Substitutions in a minibinder against a Coriobacteriia LytTR-type protein

The target is an HTH LytTR-type domain-containing protein from Coriobacteriia.

Target sequence: MNVRHIEREGQDEIDVLVTSAPGDQDAAQLVGRLQSFGQMVVGFEPGSIVRRPIPLDELLLIEVRADLVLVRTTDGSELESPLRLYELEEALRGSPVIRASKQVLVNFDKVVSIRPELNRRLLLRLEGGTDVLVTRTYVPNIKRLLGSNPRRN

Starting binder: SKNERESLAMIERIVAFTKKDLKKMGRDVEPGKPERIKADGYMTVITPILDKDGNVVLTLTNTFKLLPDQ

Computed backbone of the complex, before any changes:
């Protein structure tokens, strides 16, 4: 006889229950990544004051260009963030969005390949064919992620 | 309803993320046909995740409250 107690909070939210075999570490890792899934950044269209939420699963990269902080989405859109790059990095700590250089944050969930580059750098290929250079100072950020899951990325 | 449609769309995004994340971990999987259950003012969507042999290796169960249209 098995008895369960399930509590439901946030009645206007979608519950996510993951059921797997005992000891499935891939499932446990998935649960952790799903917990950041609902995170968003806020941006606005260039020349617009109307703010739009951008879910993290639609976020490709964030870069500083011409003193603007620009969020590029997976559909090719580009929105301006009201936050500075370091503020976004701090707000997204624990998510797959990581610093790749002084001017770029990248969503590591959107990386399809990684290859070495000159001077101890890395080149990330993203979904849709965009490349991001990881500069030497920030390579440890990428290697830390690879150390936790090196054979699957 | 708009609430139901939006919630089902989010569930589809969760399923797509799950497939992609598991594939990045080296698990070649596909989502199976979801089961949808309406009961007691709630919608429950059960999506099996299948390996290449058709075995269920993981199940996603998503529940949300059905709200009246406003």
């Amino acid at each position: 006889m098995n008895v369960r107690h399930i509590e439901r909070e946030g009645q206007d939210e979608i519950d996510v229950l993951v059921t797997s075999a005992p000891g499935d570490q891939d499932a446990a890792q998935l649960v952790g990544r799903l917990q950041s899934f609902g995170q968003m950044v806020v941006g606005f269209e260039p020349g617009s004051i109307v703010r739009r939420p951008i879910p993290l699963d639609e976020l490709l990269l964030i870069e500083v260009r011409a003193d603007l902080v620009l969020v590029r989405t997976t559909d090719g859109s580009e929105l301006e963030s009201p936050l500075r790059l370091y503020e976004l990095e701090e707000a997204l700590r624990g998510s797959p969005v990581i610093r790749a250089s002084k001017q770029v944050l990248v969503n590591f969930d959107k990386v399809v390949s990684i290859r070495p580059e000159l001077n101890r750098r890395l080149l990330l290929r993203l979904e849709g064919g965009t490349d991001v250079l990881v500069t030497r100072t920030y390579v440890p950020n990428i290697k830390r992620l690879l150390g936790s899951n090196p054979r699957r990325n | 309803s708009k609430n139901e449609r939006e919630s089902l769309a989010m569930i589809e995004r969760i399923v797509a993320f799950t497939k992609k994340d598991l594939k990045k971990m080296g698990r070649d999987v596909e989502p199976g046909k979801p089961e949808r259950i309406k009961a007691d003012g709630y919608m429950t969507v059960i999506t099996p995740i299948l390996d290449k042999d058709g075995n269920v290796v993981l199940t996603l169960t998503n529940t949300f409250k059905l709200l009246p249209d406003q």

All structures and binding changes here are a computer model's predictions, not measurements.

Q: The starting binder is the first reference, the design to beat. R13 in its first helix forms a salt bridge with target E58, and its strand residue L58 rests against target V18, A27 and L30. What do R13->K and L58->R do together?

A: The mutant ranks far lower and is dropped. The model cannot place it reliably, so its contacts are unknown. Lysine retains the charge at 13, making arginine in a nonpolar patch the likelier problem, though neither substitution is tested alone.

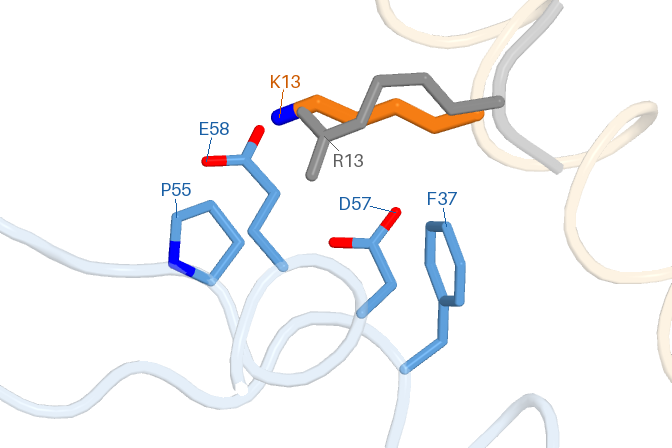
R13->K overlaid on the reference pose near target F37 and E58, with the old side chain gray, the new one orange and target residues blue. In every panel, a dashed line is a polar contact in that particular model; the description keeps to bonds found in a majority of the models.

Q: Binder F17, in the first helix, lies against target L30, R33, L34 and F37. How does F17->Y fare?

A: The ranking is essentially unchanged, and the reference stays. Tyrosine keeps R33, L34 and F37, loses L30 and hydrogen-bonds to target D109. The polar gain may simply offset the lost packing.

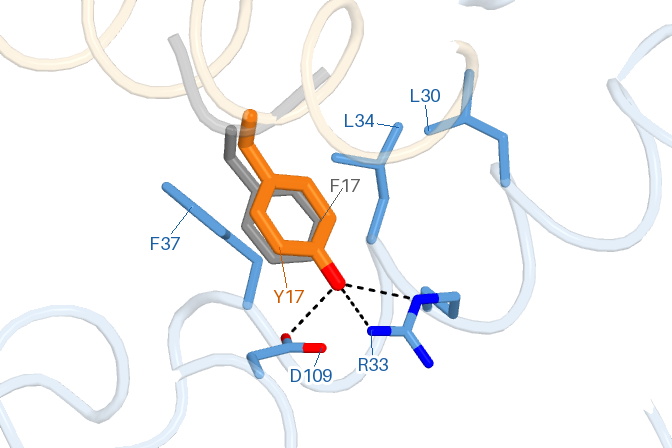
F17->Y with target L30, R33, L34, F37 and D109.

Q: Binder R13 pairs with target E58, M25 touches target D26 and Q29, and loop residue G26 has no lasting contact. Binder T61 lies against target L17 and bonds to its backbone. What follows from R13->Q, M25->L, G26->A and T61->N?

A: The combination is computed to be highly unfavorable, gives no dependable binding pose and is discarded. Removing the charge at 13 or replacing a strand-friendly threonine with asparagine could each hurt, but the four effects cannot be separated.

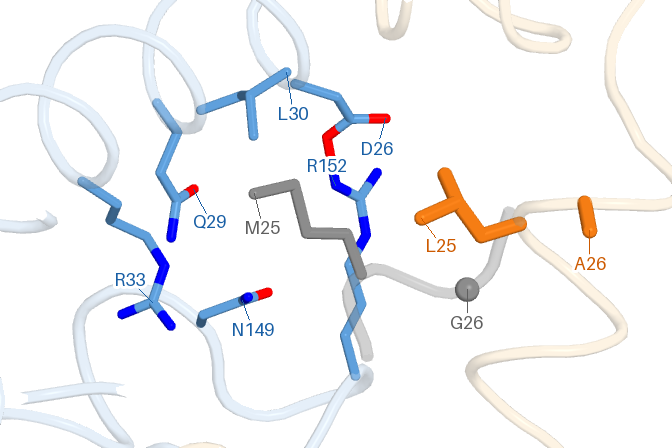
M25->L and G26->A overlaid on the reference pose near target D26, Q29, L30 and R33.

Q: Early in the helix, binder S7 touches target I14. What is the effect of S7->N?

A: The modelled interface is about as good as before, so the reference stands. Asparagine still touches target I14, and binder N62 now does too. Either small polar residue seems adequate here.

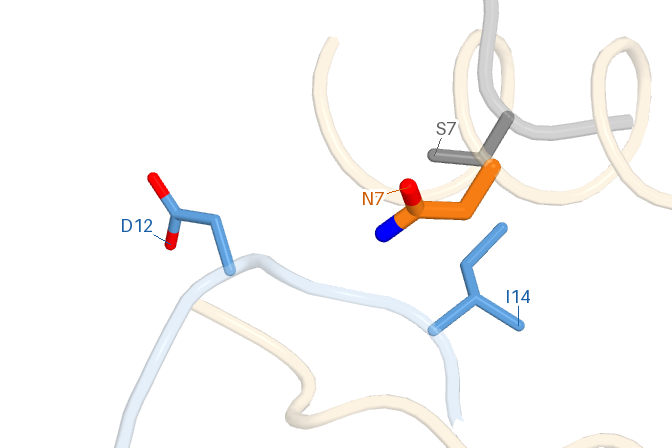
S7->N beside target D12 and I14.

Q: One turn along, binder I11 also meets target I14. How does I11->V compare?

A: It ranks about level and is not adopted. Valine preserves the contact, apparently supplying enough nonpolar surface, although binder S7 loses target I14 and binder M10 loses target F37.

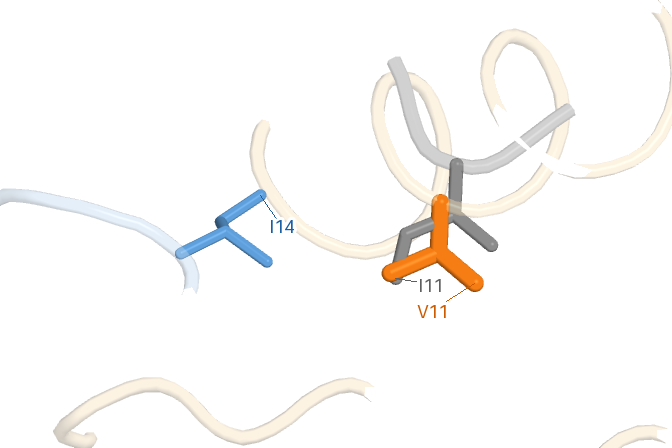
I11->V beside target I14.

Q: Binder F17 sits on target L30, R33, L34 and F37, while D21 touches target L30 and forms a salt bridge with target R33. Binder loop residues G26 and L67 have no regular partners. What happens with F17->Y, D21->S, G26->Q and L67->I?

A: The modelled interface improves, and this mutant becomes the reference. Y17 hydrogen-bonds to target D109, and S21 touches target R33 without the salt bridge. Q26 bonds to the backbone of target L146 and contacts target R152, while I67 only grazes target Q11 and D12. Binder K24 gains target D109, M25 gains target L30, and L58 trades target V18 and A27 for S20. Since F17->Y alone is neutral, the gain probably needs another of the substitutions, perhaps glutamine with its added reach.

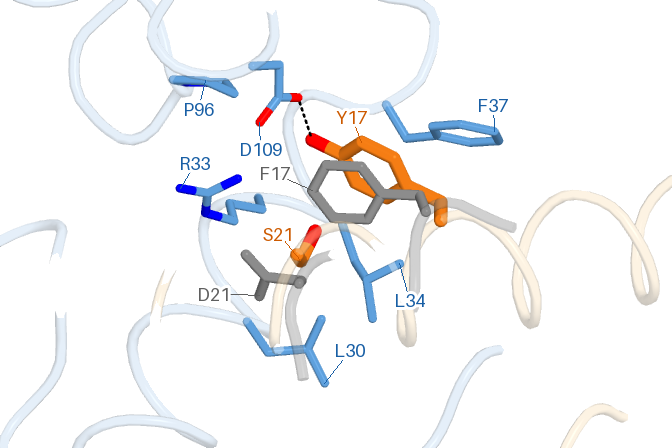
F17->Y and D21->S with target L30, R33, L34, F37 and D109.

Q: Binder K2, at the start of the helix, has no steady partner, and strand residue N62 hydrogen-bonds to the backbone of target D15. What do K2->E and N62->F bring?

A: The pair is expected to enhance affinity, and both are carried into a new reference. F62 lies against target I14 and V16, while E2 stays out of contact. Covering those nonpolar side chains is the most plausible reason, though the charge reversal may contribute indirectly.

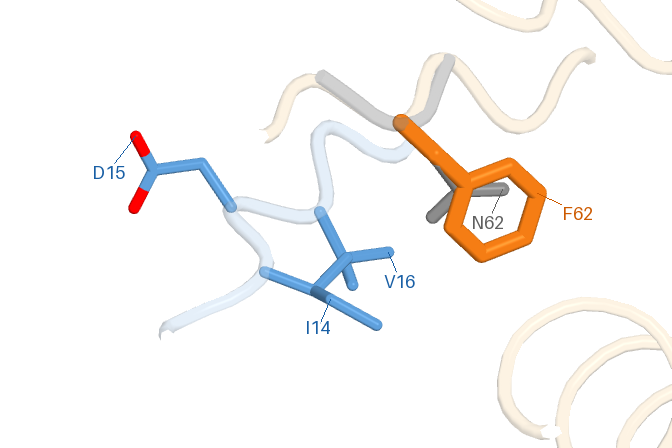
N62->F with target I14, D15 and V16.

Q: Binder T63 pairs with target D15, backbone to backbone. What does T63->S do?

A: Predicted affinity hardly moves, and threonine stays. Serine maintains the pairing and adds a hydrogen bond to target R8, which may be worth little if water competes for it.

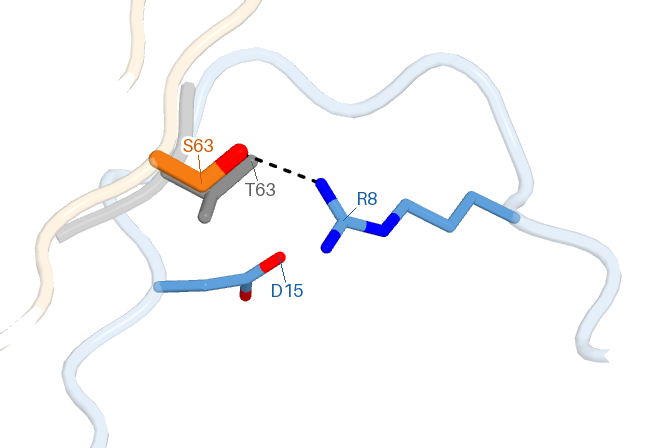
T63->S with target R8 and D15.

Q: Binder N3, near the helix's beginning, makes no consistent target contact. How does N3->E rank?

A: It ranks alongside the reference, which is retained. Glutamate finds no partner either, so the added charge probably has little to act on.

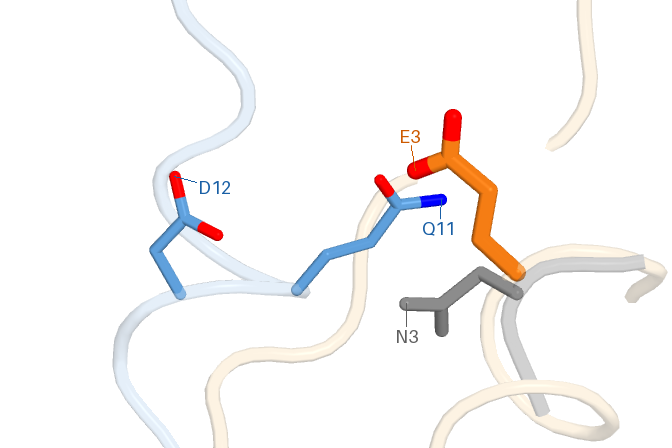
N3->E with target Q11 and D12.

Q: Binder T63 holds target D15 through its main chain. What about the nonpolar substitution T63->I?

A: This is computed to be neutral and is not kept. The backbone bond persists. With threonine, serine and isoleucine all comparable, the position appears to contribute mainly through its backbone.

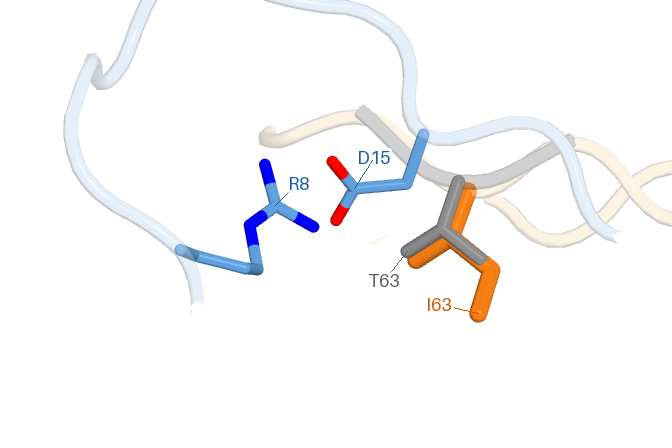
T63->I with target R8 and D15.

Q: In the helix, binder I14 leans on target F37. In the strand, binder V57 only brushes target S20 and D24. What results from I14->K and V57->R?

A: No appreciable change in affinity is predicted, and the reference holds. K14 keeps F37 and forms a salt bridge with target D12, while R57 forms salt bridges with target D24 and D26. However, binder Y17 loses target L34, S7 loses target I14, and Q26 loses its bond to target L146. These losses, and the cost of stripping water from charges, may cancel the gains.

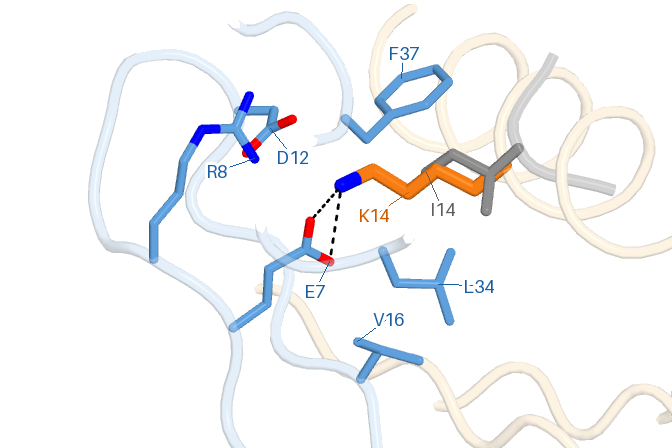
I14->K with target D12, V16, L34 and F37.

Q: Binder Y17 rests on target R33, L34 and F37 and hydrogen-bonds to target D109. What is the result of Y17->Q?

A: The modelled interface deteriorates sharply, so tyrosine remains. Glutamine retains only F37. Binder S21 also loses target R33, and Q26 its bond to target L146. Because phenylalanine and tyrosine are comparable in the starting binder, the aromatic ring is probably what matters, offering a broad face that glutamine lacks.

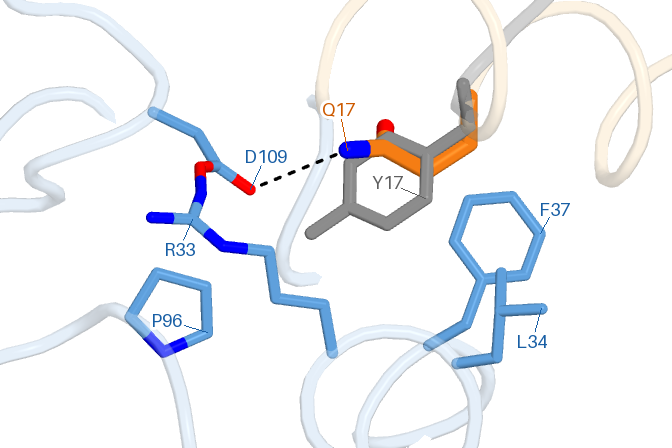
Y17->Q with target R33, L34, F37 and D109.

Q: Besides its ring contacts, binder Y17 bonds to target D109, while Q26 bonds to the backbone of target L146 and touches target R152. What happens on restoring the starting residues with Y17->F and Q26->G?

A: The reversal is expected to reduce affinity and is rejected. F17 keeps target R33, L34 and F37 but not the hydrogen bond, and G26 falls out of contact. Binder K24 also loses a bond to the backbone of target V111. The neutral F17->Y result points toward Q26 as the larger loss, although the two residues may work together.

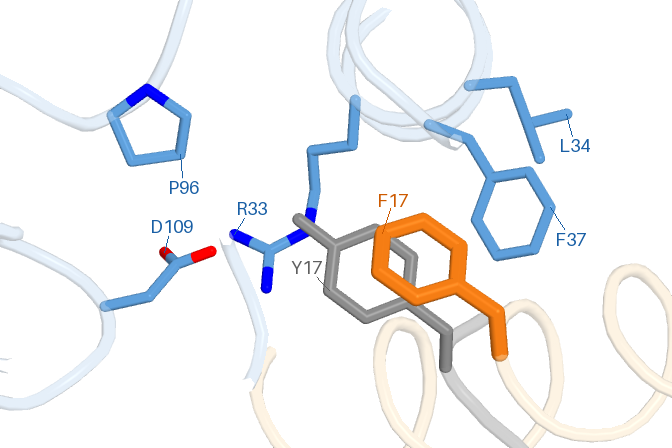
Y17->F with target R33, L34, F37 and D109.

Q: Binder S21 touches target R33, and M25 spans target D26, Q29, L30 and G147. Binder Q26 contacts target L146 and R152, and I67 skims target D12. How do S21->E, M25->I, Q26->I and I67->V fare?

A: The mutant ranks much lower and is set aside. E21 gains a salt bridge with target R33 but sits near the like-charged target D109, which loses its bond to binder Y17. I25 exchanges target G147 for R33, I26 touches only target D26, and V67 loses contact. Charge repulsion and the missing hydrogen bonds are plausible causes, but no single substitution can be blamed.

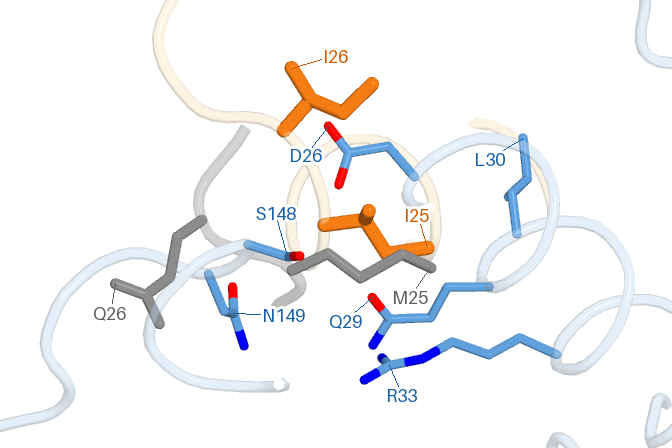
M25->I and Q26->I, with the old binder overlaid on the new pose, near target D26, Q29, L30 and R33.

Q: Along the strand, binder L58 contacts target S20 and L30, and F62 covers target I14 and V16. What do L58->I and F62->M do?

A: The computed result is close to a tie, leaving the reference in place. I58 touches target A27 and L30, while M62 keeps only target V16. Both positions remain hydrophobic, which may matter more than their exact shapes.

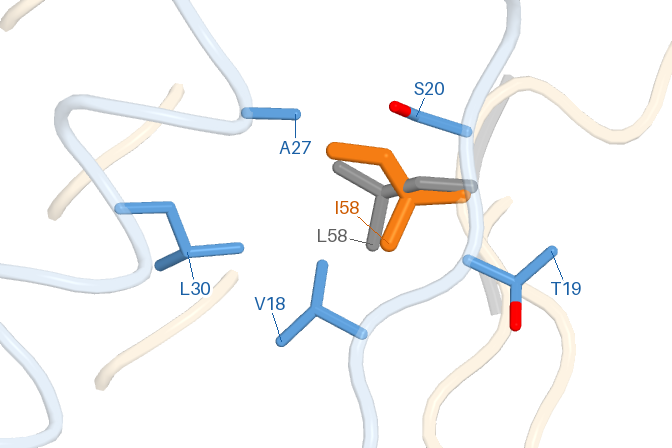
L58->I with target V18, S20, A27 and L30.

Q: Near the helix's end, binder K24 lies against target F108 and D109 and hydrogen-bonds to the backbone of target V111. What is the effect of K24->T?

A: The substitution is computed to be favorable, and the mutant becomes the reference. T24 keeps only F108, but binder K20 now bonds to the backbone of target D109, and binder R13 touches target F37. The shorter side chain may let its neighbors settle better, since its own contacts do not explain the gain.

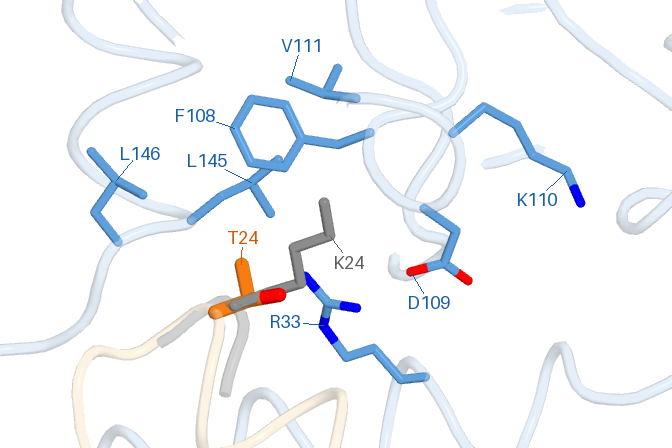
K24->T with target F108, D109, K110 and V111.

This last reference is the best design overall. It carries K2->E, F17->Y, D21->S, K24->T, G26->Q, N62->F and L67->I, ranks far above the starting binder and has a confidently predicted interface.

Final binder: SENERESLAMIERIVAYTKKSLKTMQRDVEPGKPERIKADGYMTVITPILDKDGNVVLTLTFTFKLIPDQ

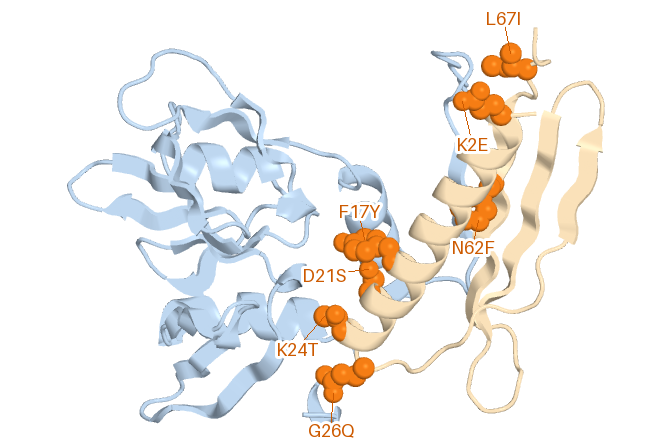
The final complex, with the target pale blue, the binder pale orange and side chains that differ from the start as orange spheres.

The predictions favor a helix and a strand working together. Binder T59, T61 and T63 pair with the backbone of target T19, L17 and D15, with latitude in the side chain at 63. Hydrophobic residues suit binder 58, against target L30, and 62, against target I14 and V16. In the helix, position 17 needs an aromatic ring over target R33, L34 and F37, with tyrosine also reaching target D109.

Further along, the model prefers threonine to lysine at binder 24, against target F108. The best design combines this with serine at 21, methionine at 25, a glutamine at 26 that reaches the backbone of target L146, and R27 paired with target D24 and D26, though none of these is tested alone.

The clearest thing to avoid is losing the ring at binder 17. Arginine at 58, glutamate at 21 and the replacements tried at 13, 25 and 61 are suspect, but appear only in combinations. Extra salt bridges and side-chain hydrogen bonds do not by themselves raise predicted affinity against this target.